The target is a bacterial 7,8-dihydroneopterin aldolase: MDSFDRIDIEDLHLRCVIGIHDWERKITQDVIVGVTLFADLRAAGASDDIADTVDYKTTTKAIIKMVESSSFQLVEALAEEVATLCLENSRVMRCRIAVQKPGALRFARTVGVTIERSRPA

The starting design is an antibody Fv: VH: QVQLQQSGAELVKPGASVKLSCKASGYTITDYAMQWVKQRPGQGLEWIGEIYPRHRDTNYNQKFKGKATLTVDTSSSTAYMQLSSLTSEDSAVYYCANLAQLFNYWGQGTTLTVSS VL: DVVMTQTPLSLPVSLGDQASISCRSSQSLLRPSARSSFHWYLQKPGQSPKLLIYKVSKRYSGVPDRFSGSGSGTDFTLKISRVEAEDLGVYFCSQGGKTTYTFGGGTKLEIK

Folding the sequences together gives this model.
């Protein structure tokens, strides 16, 4: 059972084209992206050296750039792409991605997906 | 109709600074990042950087850090790029653009000439 | 940064010919071709670039089906099945990696 430390990047409020309907292909909508990066943070904590840290700032900038230029039909596909970006950092062993589309269901506060992905063994 | 209208041609002296503008119409400027691209005569395209008008975050090509500064005035739907310490190498056409997959529009370009 | 290298630099053709333009990236592009940040642009004389193909192989709105893109990893190709006069100009490949965009040096498609 892994017991990795984590970095939480909560509630990135972004806008992108998302959805399958013709009207959705022509506008941006709000999406809320949550990211949990699972990694060993002990070396960075001991050294206080930026060379030992998980560079979550670069990861966050990549997520923002990808999401806000994207045009996925499905929130599941958007979530998979976010997970792919997170795992490009070799120090990230596992990630949890939540993508929410607030207002997509008339009487629900939000609807979305949560996925977890790990590095291959 | 989406339009990115850029400011007119500039002739400036070496060492000066210039501020180029890009006015967005036909869409809400906060919906997409604004990109800036350099093209020297007869040469390819060089990405300078981008600004996200909604949250003002920026990303720069390392080559242009210290040379270019990107800003935006959302109330006037206008993005700006300031170029400092101009040299002849800065003579080029400069484009503003949206480079999203389903929202890809370019301004007409602004010709900058740096001459003594 | 990712360097994009196009070949050829100049491609003389007769109208009706098939044309093929190559672009090679200095680093493997990690995402599947359908989600790749790899794009093709056409710049006609005196005009701004226009997006032609996005995500390696998807035609942008209004682009004729004689244009097709393919490739993966480091090697990408744009093909024009039958060149028309309106296709003449300079073609650029591009990638929009994590936080940057880079463009190829361009391929001029011209009448021989």

Binder residues are marked HC (heavy chain) or LC (light chain) and numbered sequentially along each chain; unmarked residues are the target's. All structures and outcomes here come from computed predictions, not from experiments.

The Fv sits along the target helix bearing K61, I64, K65, E68 and S69. Heavy-chain loops also reach the strand at H13 to R15 and the loop at S71, while the light chain extends to E88 on another helix. Each design is compared with the baseline, the best so far.

HC Y52 rests against I64 and E68, and LC Y101 against K65. Does HC Y52D + LC Y101W outperform the starting baseline?

No, it is predicted to bind far worse, with no reliable placement on the target. Aspartate may lose the ring's cover of I64 and repel E68, though the bulkier tryptophan could also contribute.

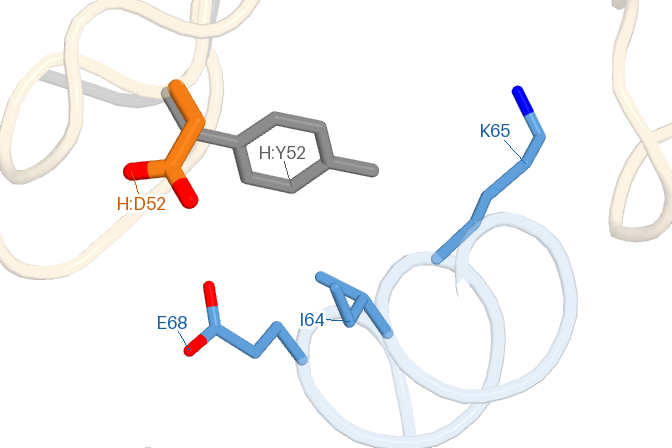
HC Y52D, overlaid on the earlier pose, with target I64, K65 and E68 (old side chain gray, new orange, target blue). Only one of the repeated predictions is pictured each time, with dashes for its possible hydrogen bonds; the discussion ignores those that don't recur across predictions.

HC D31 forms a salt bridge with R15, and LC G96 grazes K65. Does HC D31E + LC G96I leave binding unchanged?

No, predicted binding drops sharply, and the pose is uncertain. Glutamate keeps the charge, so its extra length or crowding by isoleucine may be responsible.

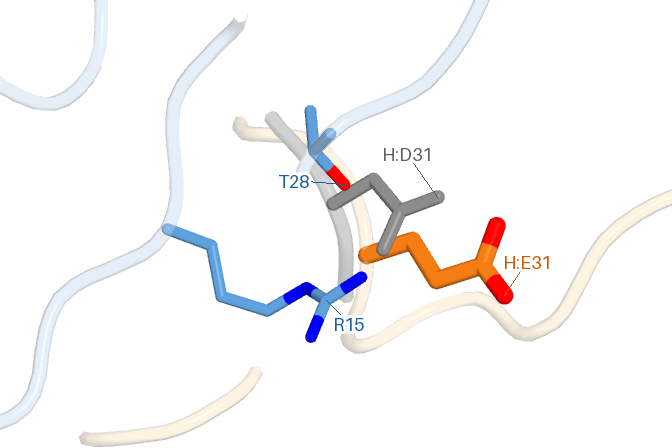
HC D31E with target R15 and T28.

HC R54 hydrogen-bonds to the H13 backbone, lies against L14 and R15, and pairs with E68. HC N59 hydrogen-bonds to K61. How would affinity compare with HC R54Y + HC N59E?

Expected affinity is much lower, and no dependable pose emerges. Tyrosine cannot reproduce arginine's salt bridge, a plausible cost, although neither mutation is tested alone.

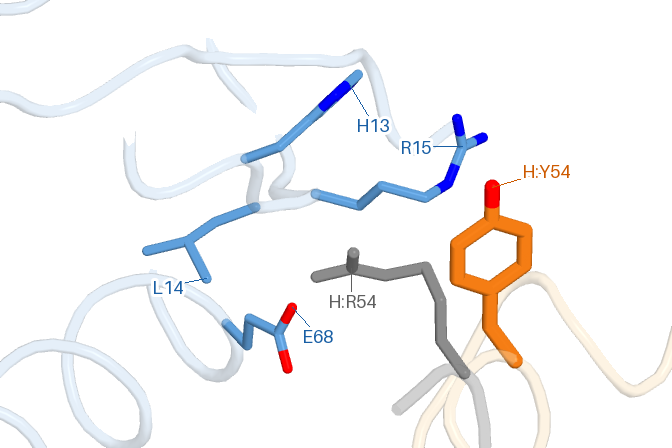
HC R54Y with target H13, L14, R15 and E68.

HC D57 makes a salt bridge with K61, while LC G96 only skims K65. Does HC D57K + LC G96D beat the baseline?

No, it falls far short in the prediction, with no trustworthy pose. Lysine probably repels K61, and the LC loop may need glycine's compactness.

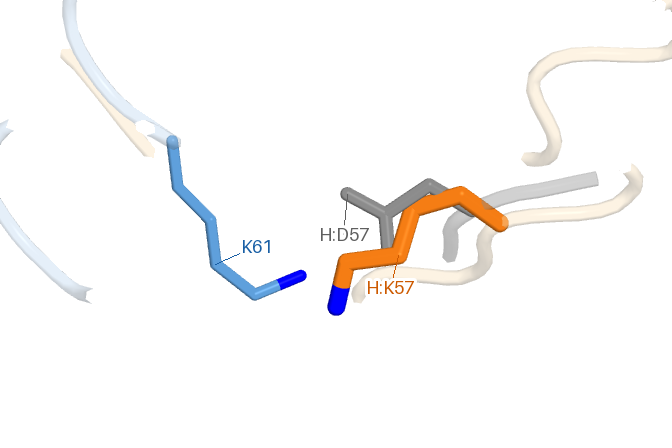
HC D57K, overlaid on the earlier pose, with target K61.

LC T100 brushes K65, and LC Y101 leans on it. Is binding the same after LC T100S + LC Y101D?

No, predicted binding goes up, and this design becomes the baseline. LC S100 still just brushes K65, but LC D101 forms a salt bridge with it, and HC E50 now nestles against it too. Surrounding this lysine with acids likely helps, though serine's share is unknown.

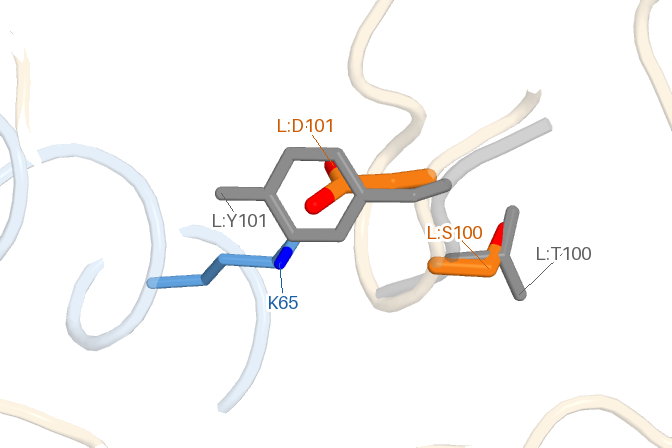
LC Y101D and LC T100S with target K65.

HC Y52 covers I64 and E68, and LC S36 scarcely reaches E81. Imagine HC Y52F + LC S36Y: how would its affinity compare?

Modelled affinity is higher, and both mutations carry forward. HC F52 keeps the old contacts and adds K65, while LC Y36 meets F72. Either ring may improve the nonpolar fit, and the hydroxyl at HC 52 appears dispensable.

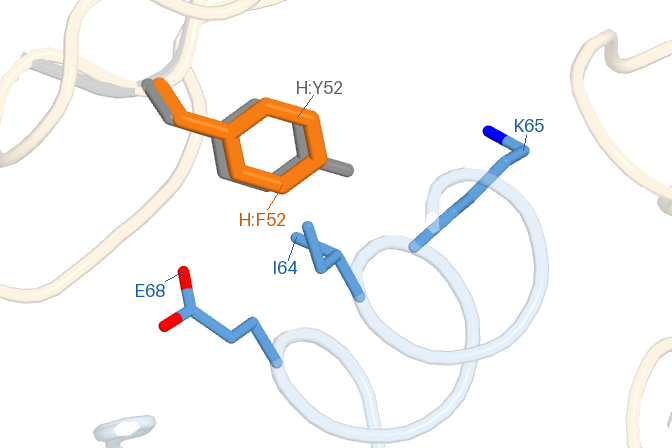
HC Y52F with target I64, K65 and E68.

HC D57 pairs with K61, and LC K98 lies against A62 and pairs with E88. Does HC D57Y + LC K98Y outperform the baseline?

No, it is predicted to underperform badly. HC Y57 settles against K61 and I64, LC Y98 only grazes K65, and HC R54 and HC N59 lose their hydrogen bonds to H13 and K61. Aromatic contact seems a poor trade for these charge pairs.

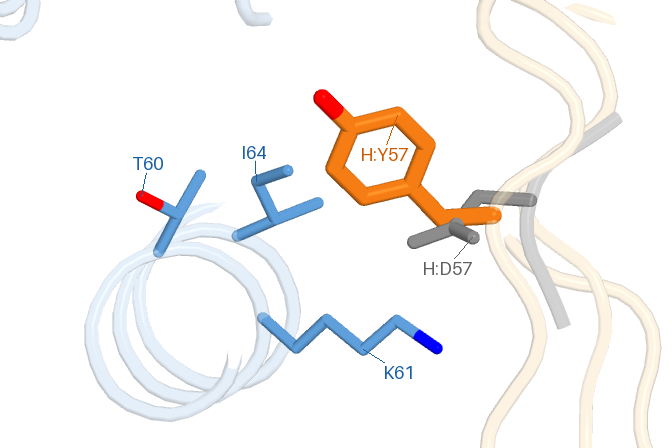
HC D57Y with target T60, K61 and I64.

HC L99 has no consistent target contact, LC R31 bridges E81 and E88 and touches T84, and LC Y36 meets F72. Does HC L99R + LC R31K + LC Y36L leave binding unchanged?

No, computed binding rises, making this the baseline. HC R99 skims S69, LC K31 skims E88, and LC L36 rests on E81. HC D31 gains a hydrogen bond to T28, but with the LC R31 salt bridges gone, the contacts do not readily explain the gain.

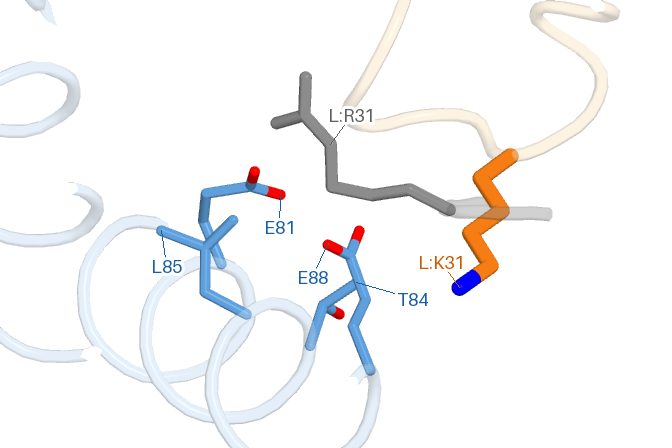
LC R31K with target E81, T84, L85 and E88.

HC T58 hydrogen-bonds to K61 through its backbone, and HC N59 bonds to the same lysine. What happens to affinity with HC T58A + HC N59Q?

Predicted affinity is far lower. HC A58 hardly reaches K61, HC Q59 bonds to the K61 backbone, and the HC D57 salt bridge disappears. Even modest changes seem able to upset the arrangement around this lysine.

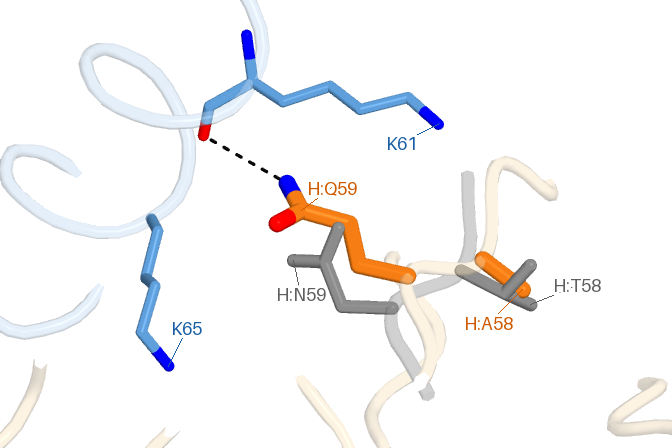
HC N59Q and HC T58A with target K61 and K65.

HC Q35 lightly touches K65, while HC E50 lies against it in a salt bridge. Does HC Q35M + HC E50L improve on the baseline?

No, modelled binding is much weaker. HC M35 makes no lasting contact, HC L50 only brushes K65, and HC R99 brings its positive charge close to that lysine. Losing an acidic partner there is the likely cost.

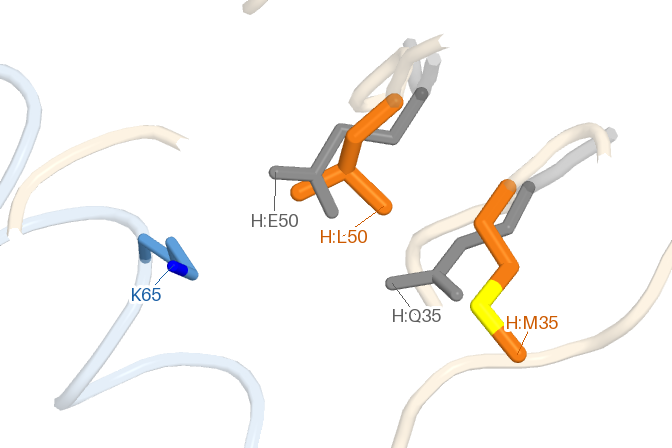
HC E50L and HC Q35M with target K65.

HC A100 sits against S69, and LC G97 grazes K65. Does binding hold steady with HC A100V + LC G97R?

No, it is predicted to fall steeply. HC V100 keeps the S69 contact and LC R97 pairs with E88, but HC D31 loses its bonds to R15 and T28, and HC Q101 its backbone bond to S69. The added bulk may displace the heavy chain.

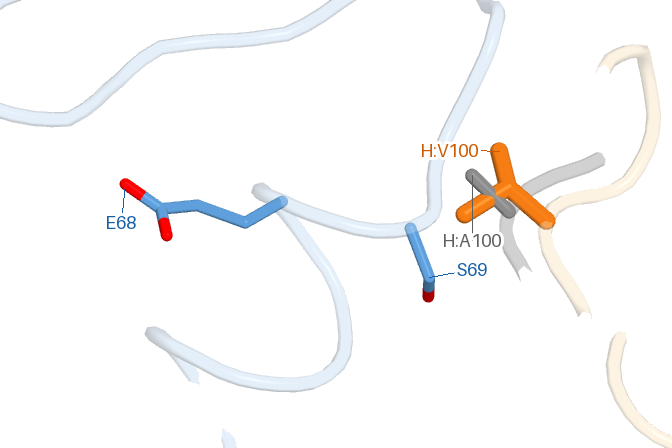
HC A100V with target E68 and S69.

HC R54 links the H13 to R15 strand with E68, HC H55 skims I64 and E68, and HC N59 bonds to K61. How would HC R54N + HC H55K + HC N59D compare?

Expected affinity is far lower, and the pose is unresolved. Asparagine is probably too short to stand in for arginine, though the other mutations may matter too.

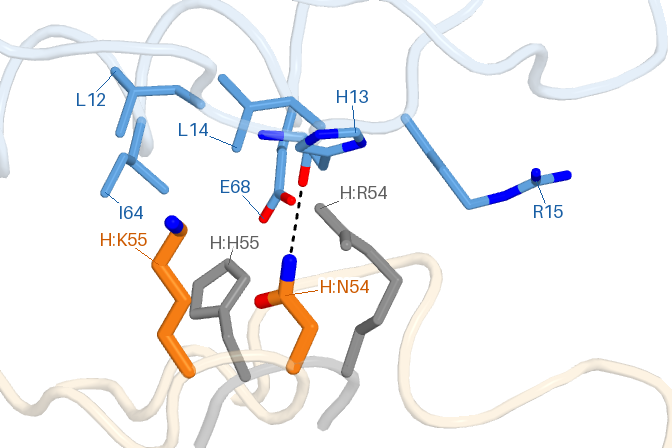
HC R54N and HC H55K with target L12, H13, L14, R15, I64 and E68.

HC R54 spans strand and helix, LC T99 rests on K61, and LC D101 pairs with K65. Does HC R54S + LC T99F + LC D101E outdo the baseline?

No, predicted binding is much poorer. LC F99 spreads over T58, K61 and A62, and LC E101 keeps the salt bridge, but HC S54 merely brushes E68. Losing arginine's reach and charge is the likeliest cause.

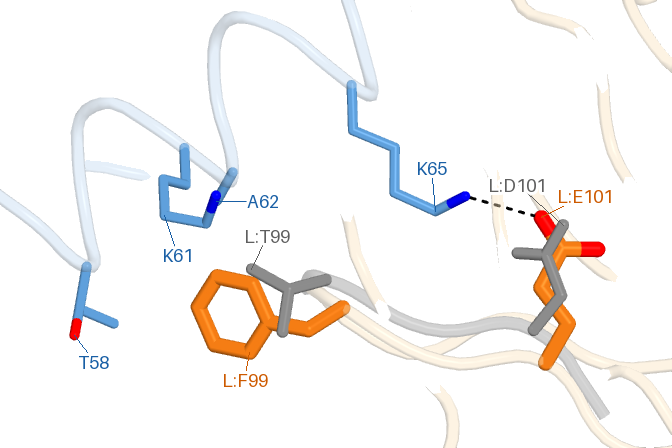
LC T99F and LC D101E with target T58, K61, A62 and K65.

HC N59 bonds to K61, LC S33 skims E81, T84 and E88, and LC D101 pairs with K65. Does HC N59R + LC S33A + LC D101P leave binding unchanged?

No, computed binding drops heavily, with no credible pose. Arginine may repel K61, and proline removes an acid from beside K65.

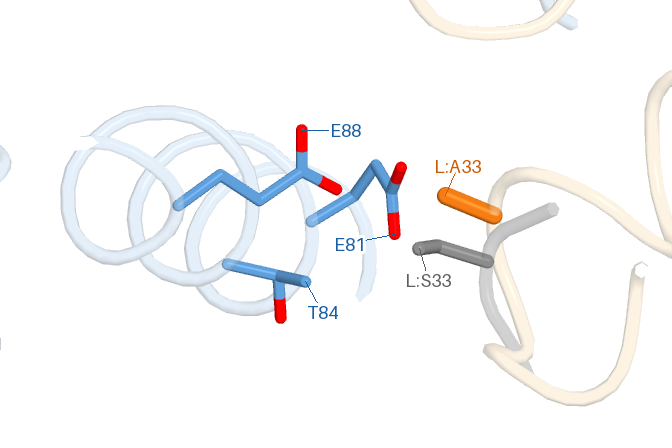
LC S33A, overlaid on the earlier pose, with target E81, T84 and E88.

The best design carries HC Y52F + HC L99R + LC R31K + LC S36L + LC T100S + LC Y101D. It has a confidently modelled interface and is predicted to bind far better than the start: VH: QVQLQQSGAELVKPGASVKLSCKASGYTITDYAMQWVKQRPGQGLEWIGEIFPRHRDTNYNQKFKGKATLTVDTSSSTAYMQLSSLTSEDSAVYYCANRAQLFNYWGQGTTLTVSS VL: DVVMTQTPLSLPVSLGDQASISCRSSQSLLKPSARLSFHWYLQKPGQSPKLLIYKVSKRYSGVPDRFSGSGSGTDFTLKISRVEAEDLGVYFCSQGGKTSDTFGGGTKLEIK

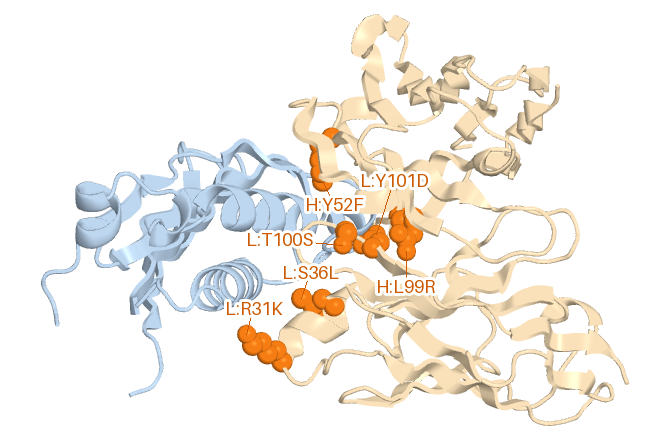
The final complex, target pale blue and binder pale orange, with side chains that differ from the start as orange spheres.

What does this target want from a binder?

The predictions favor acids facing its helix lysines: HC E50 and LC D101 at K65, and HC D57 at K61, supported by HC T58 and HC N59. They also favor an aromatic ring at HC 52 over I64, arginine at HC 54 between the strand and E68, and aspartate at HC 31 facing R15. Small HC A100 sits against S69, and HC Q101 hydrogen-bonds to S69 and S71. Salt bridges to E81 and E88 appear optional.

They disfavor positive charge beside K61, removing the acids around either lysine, replacing HC R54 or HC N59, and enlarging LC G96 or LC G97. Every design combines mutations, so these preferences for individual positions remain inferences.